Q: What is the target, and where does the binder sit on it?

A: It is a bacterial DUF2262 domain-containing protein. The site spans strands, loops and nearby helices, with hydrophobic surface alongside an arginine and several acidic residues. Every structure and every effect on binding described here comes from computation, not experiment.

Q: The target sequence is: MKATEIKFDDNFEMGVFSEYLNKEIRLCILDDLEASVEKLTDEYKEKIAYFVNNISQWYSAVCNSIISWSKDTYKIDAHLQDIELMCIFVLFEQNADELFGLGFRVEFDVEHGCGIKIKVNDGKYDIIEVGTGDVAFC

The starting design, a 67-residue minibinder, is: NEDIEIDFFGSPAKKSKDKGTYKRLFFVKKNGKWHFVTARYSKDGEPVEIKAKDEEVKEAVKERLRR

The two are predicted to dock like this:
């Protein structure tokens, strides 16, 4: 996606088609952020677009974290087919360090899902929290 | 083909800083396609706002939340 395509609606979301995942996902901005009501800079939109465009660079590590979490928490051996990315949350203010939340539907707990917090530092991805779906936006 | 199947990614509601309400997220499957739905709740557990682009999906979530 291009940074210029980033325009959150009055529900603080937009649809994004991921070629890597071959599906539409939701890109959301947290309504608690001041950024949700500000004019978004090109730099901010470029950071978001870069993260979305590079799902292939962080997706495998995230899925491995979910599989480990499922074994630790649910005592099951989850597979990639049990795991589906549904939404990406923008969790950082303009000019703050990049932080994203990832909301996953997981077959072993469809009611609560799985949430991940992931930091981006100079193109490096650091998974800092894995838990139920609320981790993605709390 | 079922018209609507509710299979949703949900979590405990998160209190909004500015509104004293709680937010919960849902995904609703309609005709094989996922729809995003946001609900806000009062502190008493009543839904005060349900946002969805598809009206049928919105009504399905409203009905589910009344149970």
């Amino acid at each position: 996606m291009k940074a210029t395509e980033i325009k959150f609606d009055d529900n603080f979301e937009m649809g994004v088609f991921s070629e890597y995942l071959n599906k539409e996902i939701r890109l959301c901005i947290l309504d608690d952020l001041e950024a949700s009501v500000e004019k978004l800079t090109d730099e901010y939109k470029e950071k978001i677009a870069y993260f979305v465009n590079n799902i292939s660079q962080w997706y495998s590590a995230v899925c491995n974290s979910i599989i480990s979490w499922s074994k630790d928490t649910y005592k099951i051996d989850a597979h990639l087919q049990d795991i589906e990315l549904m939404c990406i949350f923008v969790l950082f203010e303009q000019n703050a360090d990049e932080l994203f939340g990832l909301g996953f539907r997981v077959e072993f707990d469809v009611e609560h899902g799985c949430g991940i917090k992931i930091k981006v530092n100079d193109g490096k991805y650091d998974i800092i929290e894995v838990g139920t779906g609320d981790v993605a936006f709390c | 083909n079922e018209d609507i199947e509710i299979d949703f990614f949900g979590s405990p509601a998160k209190k909004s800083k500015d509104k004293g309400t709680y937010k919960r997220l849902f995904f609703v499957k309609k005709n094989g396609k996922w729809h995003f739905v946001t609900a806000r709740y009062s502190k008493d557990g009543e839904p005060v706002e349900i946002k969805a682009k598809d009206e049928e999906v919105k009504e399905a979530v409203k009905e589910r939340l009344r149970r």

How do they meet?

A: Binder Phe9, Leu25, Phe27, Trp34 and Phe36 supply hydrophobic contacts. Binder Asp7 forms a salt bridge with target Arg105, while binder Lys23 and Arg40 pair with target Asp31.

Q: The first step is F8P, in the binder's first strand. What happens?

A: Predicted affinity is higher, and this becomes the running best. Phe8 only grazes target Val110 and Glu111, whereas proline rests against Glu111. Neighboring binder Phe9 gains target Cys114, Ala136 and Phe137, although binder Phe36 leaves target Glu13. Proline restricts the backbone, which may help seat Phe9.

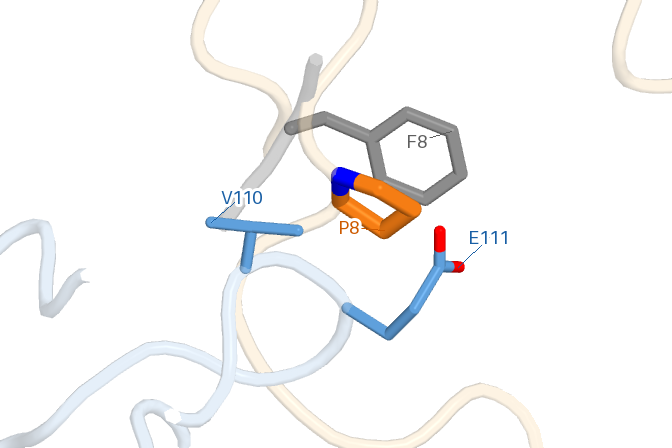
F8P, with the old binder laid onto the new pose, the old side chain in gray, the new one in orange, and target Val110 and Glu111 in blue. Dashes in these pictures mark polar contacts in a single prediction; the text counts only contacts that most of the models share.

Q: What about F9G, in the adjoining loop?

A: It is predicted to bind more weakly and is dropped. The ring lies against target Gly103, Gly113, Cys114, Gly133, Ala136 and Phe137; with glycine, the binder cannot be placed reliably. Those mostly small target residues probably leave a hollow that needs filling.

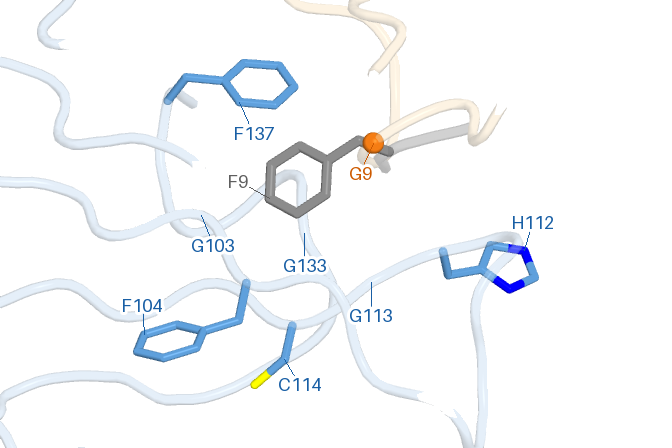
F9G, with target Gly103, Gly113, Gly133 and Phe137.

Q: And S16L, in the second strand?

A: Predicted affinity is essentially unchanged, so serine stays. Ser16 has no consistent partner here, while leucine reaches target Phe137 and Cys138, and binder Phe36 picks up target Glu13 and Cys87. The added contacts bring no evident benefit.

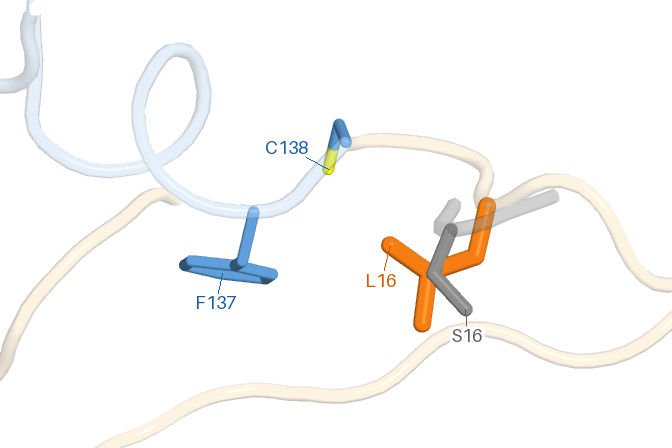
S16L, with target Phe137 and Cys138.

Q: The next step combines F9A, F27V in the third strand, and A52E in a loop. How does it fare?

A: Predicted binding is far weaker, and none is kept. Beforehand, binder Phe9 occupies its glycine-rich patch, Phe27 meets target Met86, Cys87 and Arg105, and Ala52 brushes target Asn11. Afterward, no dependable arrangement emerges. Losing two rings is a plausible cause, but this step cannot apportion the blame.

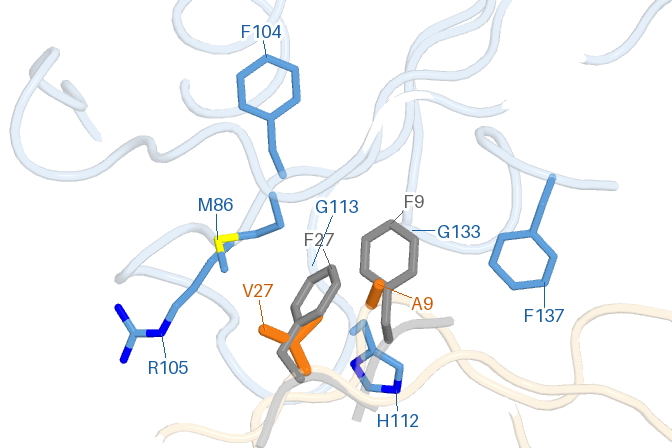
F9A and F27V, with target Met86, Arg105, Gly113 and Phe137.

Q: What does D7E do in the first strand?

A: The design is predicted to bind more tightly and becomes the running best. Glutamate keeps the salt bridge to target Arg105 and, being one carbon longer, also reaches Val110. The binder shifts: its Lys17, Phe27 and Phe36 gain target Asp32, Phe104 and Cys87, respectively. Its Glu5 and Lys23 lose salt bridges, and its Phe9 leaves target Cys114. The benefit may come from the whole repositioning.

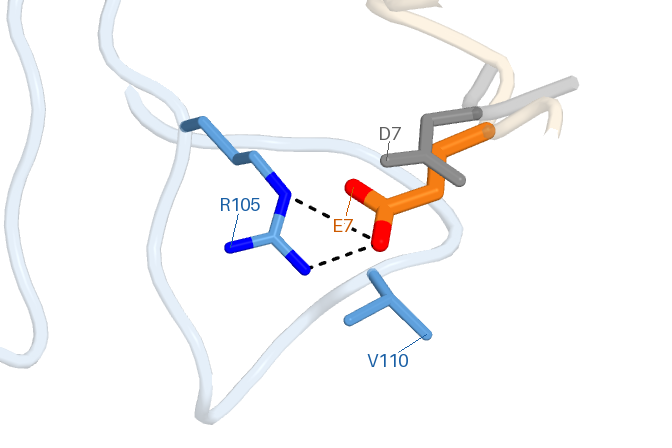
D7E, with target Arg105 and Val110.

Q: And F36L, in the fourth strand?

A: Predicted binding stays about the same, and the running best keeps phenylalanine. Both residues lie against target Arg26 and Cys87, and leucine adds a backbone hydrogen bond to Arg26. A ring seems unnecessary here.

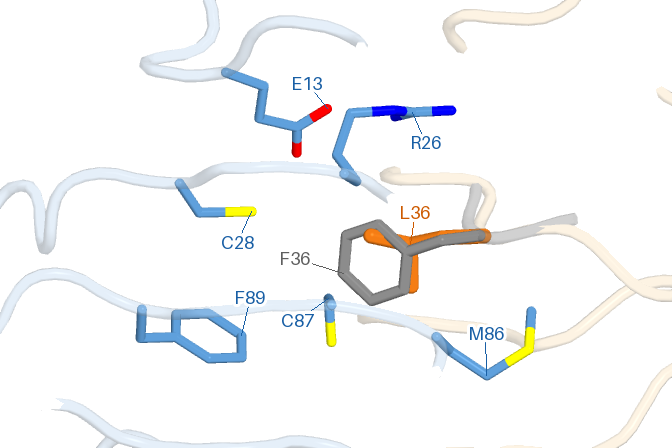
F36L, with target Arg26, Cys28 and Cys87.

Q: How about F27I?

A: Predicted affinity is much lower, so Phe27 stays. Its ring contacts target Met86, Phe104 and Arg105, while the isoleucine variant has no trustworthy placement. A flat aromatic face can lie along methionine and arginine in a way that a shorter, branched side chain probably cannot.

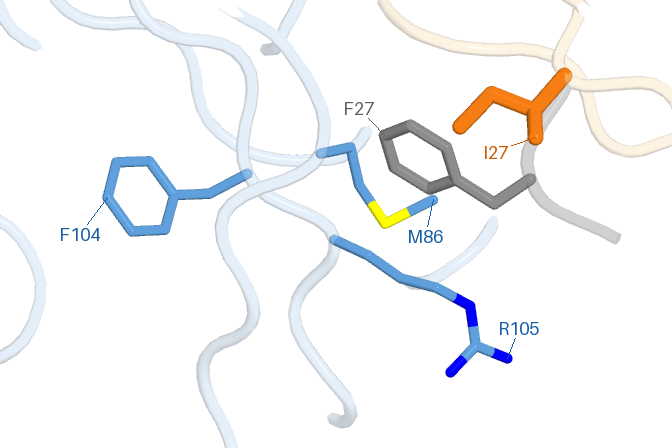
F27I, with target Met86, Phe104 and Arg105.

Q: What follows from D18K, in the loop after the second strand?

A: Tighter binding is predicted, and the mutation is carried forward. Aspartate only skims target Phe12 and Asp31. Lysine forms a salt bridge with target Glu34, hydrogen-bonds to the backbone of Asp31, and lies against Phe12 and Val37. Binder Lys19 also gains target Phe12, though binder Lys17 leaves target Asp32. A positive tip on a long hydrocarbon stem appears to suit this acidic, partly hydrophobic patch.

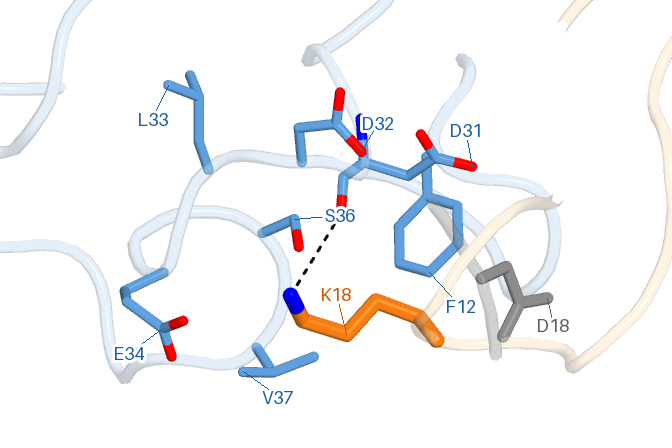
D18K, with target Phe12, Asp31, Glu34 and Val37.

Q: What is the result of F9Q?

A: It is predicted to bind far more weakly and is discarded. Of the ring's target partners, glutamine retains only Gly133. The binder shifts, and despite new contacts elsewhere, its Ser11 and Ser16 lose hydrogen bonds to target Asp134 and Asp31, respectively. A polar amide seems a poor substitute for the ring.

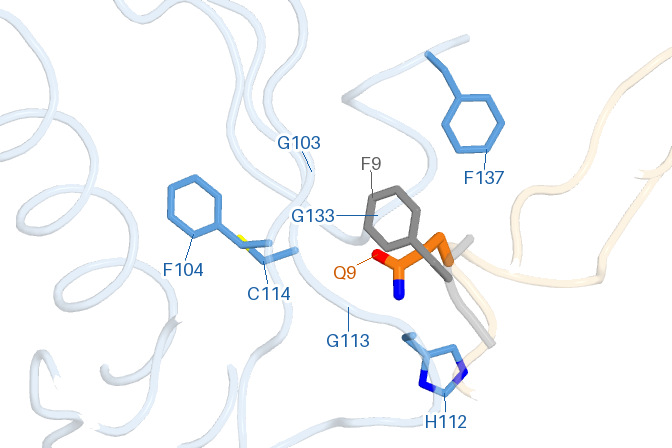
F9Q, with target Gly103, Gly113, Gly133 and Phe137.

Q: And the loop mutation K51R?

A: Predicted affinity is lower, so lysine remains. Lys51 pairs with target Asp10 and touches Asn11. Arginine keeps Asn11 and adds Phe12, but pairs with Asp31 instead, while binder Ser16 loses its hydrogen bond to that aspartate. Switching partners may disturb the existing polar network.

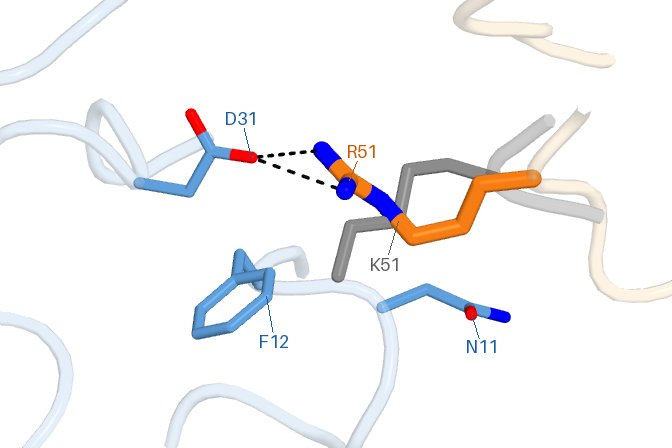
K51R, with the old binder laid onto the new pose, beside target Asn11, Phe12 and Asp31.

Q: What about R40K, in the fourth strand?

A: Much weaker binding is predicted, and Arg40 stays. Lysine preserves the salt bridge to target Asp31 but loses arginine's hydrogen bond and packing with Asn11. Binder Lys18 and Lys19 also lose hydrogen bonds to the target backbone. Arginine's broad tip probably links partners that lysine cannot hold together.

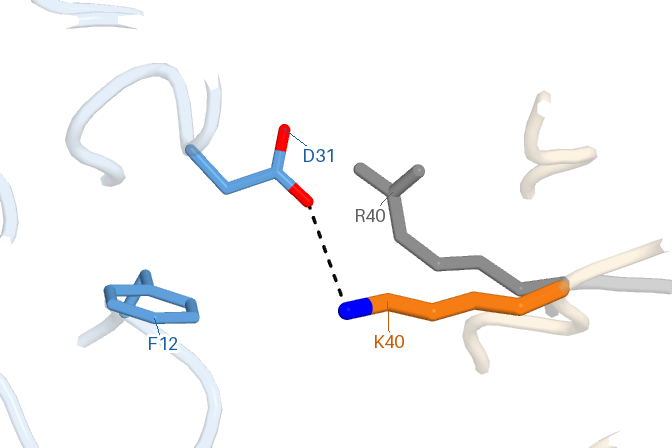
R40K, with the old binder laid onto the new pose, beside target Phe12 and Asp31.

Q: How does E7L fare?

A: Its predicted affinity is far lower, and it is dropped. Leucine still touches target Arg105, but cannot form the salt bridge and loses Val110. Contacts elsewhere are reshuffled too. The missing negative charge is the likeliest cause.

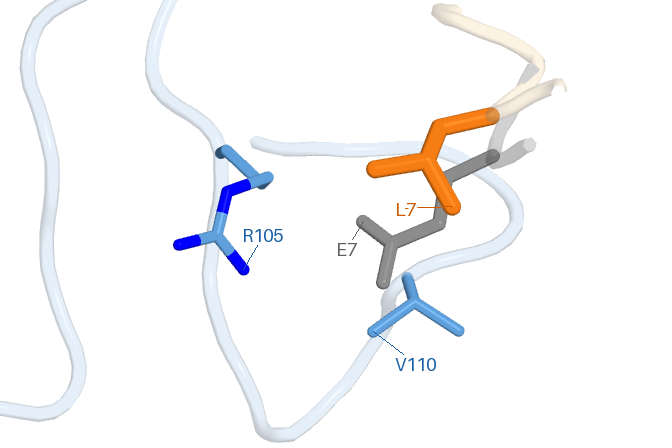
E7L, with target Arg105 and Val110.

Q: And E7Y, at the same position?

A: This variant is predicted to bind more weakly than the running best, so glutamate stays. Tyrosine keeps target Val110 but gives up Arg105, which again suggests that the charge pair matters. The contacts do not clearly explain why it costs less than leucine.

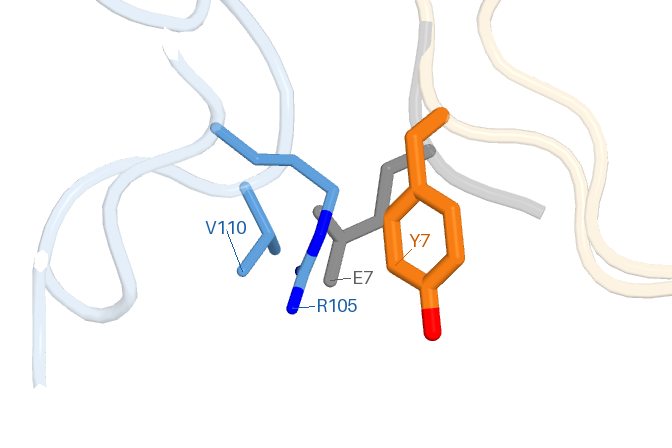
E7Y, with target Arg105 and Val110.

Q: What happens with K17R in a loop, Y22L in the third strand, and K51R together?

A: Predicted affinity falls, and the set is discarded. Arg17 reaches target Asp32, where Lys17 has no lasting contact, and binder position 22 has no steady partner either way. Arg51 keeps target Asp10 and Asn11 and adds a salt bridge to Asp9. However, binder Lys18 loses target Val37, and binder Lys19 loses target Asp10 and Phe12. K51R is unfavorable alone, so it may contribute.

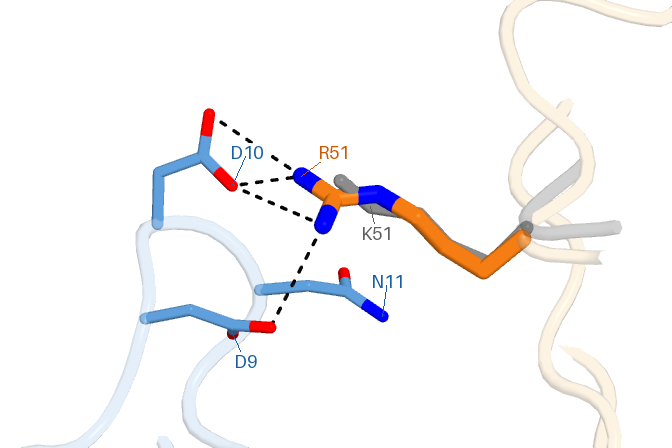
K51R, with target Asp9, Asp10 and Asn11.

Q: What does F9S do?

A: It is predicted to bind much more weakly, so Phe9 remains. Without the ring spanning the target's glycines, Ala136 and Phe137, the binder's position becomes uncertain. Serine is both small and polar, and presumably cannot fill that space.

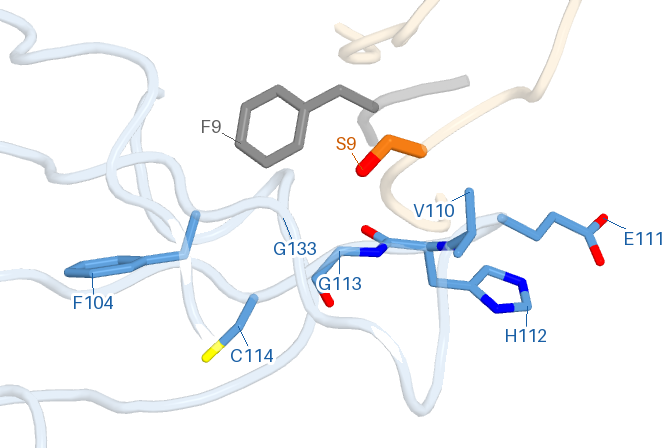
F9S, with target His112, Gly113, Cys114 and Gly133.

Q: And K17I?

A: Weaker binding is predicted, leaving the running best unchanged. Lys17 has no stable partner, and isoleucine only brushes target Asp31 and Asp32. The contacts explain little, though removing a positive charge near two acids could be unfavorable.

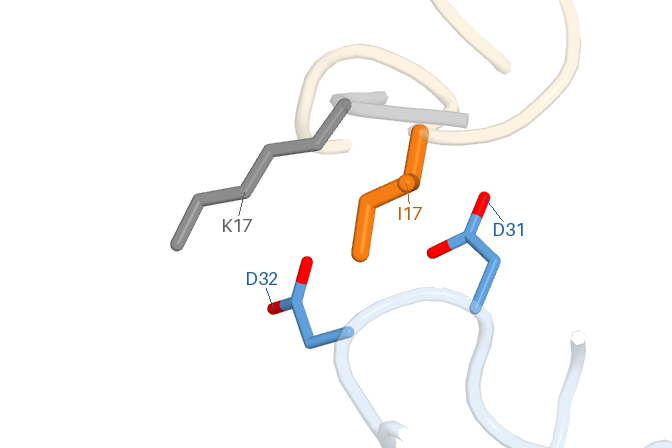
K17I, with target Asp31 and Asp32.

Q: How about K17R with F36L and Y41L, the latter two in the fourth strand?

A: The combination is predicted to bind more tightly and becomes the running best. Unlike lysine, Arg17 makes a salt bridge and a backbone hydrogen bond to target Asp32. Leu36 keeps target Arg26 and adds a backbone hydrogen bond to it, but loses Cys87. Binder position 41 has no regular partner before or after. Binder Phe9 gains target Phe89, and binder Ser16 settles against target Asp31. No single mutation can take the credit: F36L alone is neutral in an earlier design, and the others are never isolated.

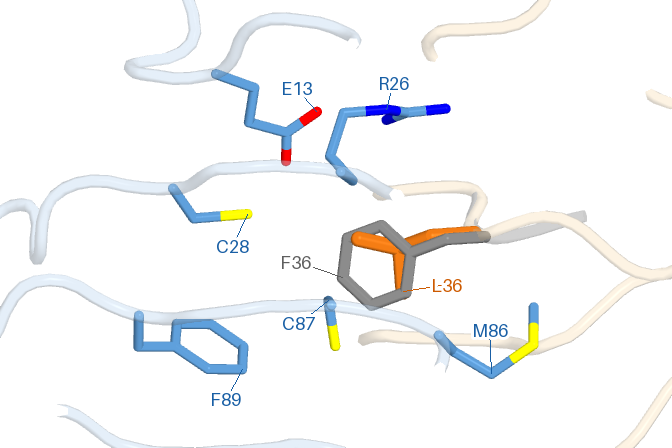
F36L, with target Arg26, Cys87 and Phe89.

Q: Which design is best overall?

A: That one, with far higher predicted affinity than the start and a confidently modelled interface. It carries D7E, F8P, K17R, D18K, F36L and Y41L.

Its sequence is: NEDIEIEPFGSPAKKSRKKGTYKRLFFVKKNGKWHLVTARLSKDGEPVEIKAKDEEVKEAVKERLRR

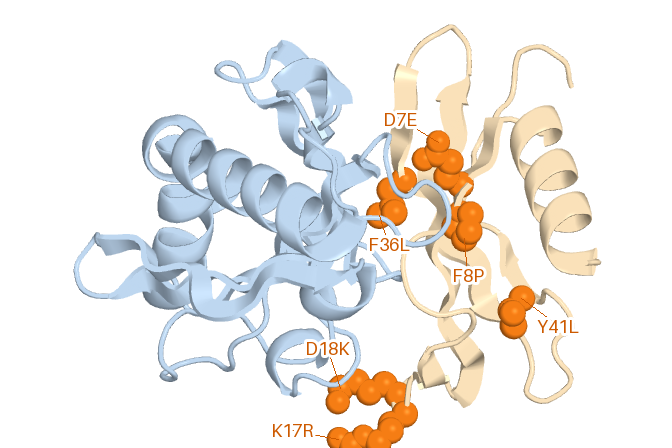
The final complex, with the target in pale blue, the binder in pale orange, and side chains that differ from the start as orange spheres.

Q: What does this target want from a binder?

A: The predictions favor two aromatic anchors: binder Phe9 against the target's glycine-rich patch, and binder Phe27 against target Met86, Phe104 and Arg105. Proline is preferred to phenylalanine at binder position 8, and leucine suffices at 36. Binder Leu25 and Trp34 add hydrophobic contact, though no step varies them.

Around these, the predictions favor matched charges of the appropriate reach and shape: binder Glu7 for target Arg105, Lys18 for target Glu34, Arg40 for target Asp31 and Asn11, Lys51 for target Asp10, and possibly Arg17 for target Asp32. They argue against smaller or polar replacements for the anchors, uncharged residues at 7, isoleucine at 17, and treating lysine and arginine as interchangeable at 40 or 51.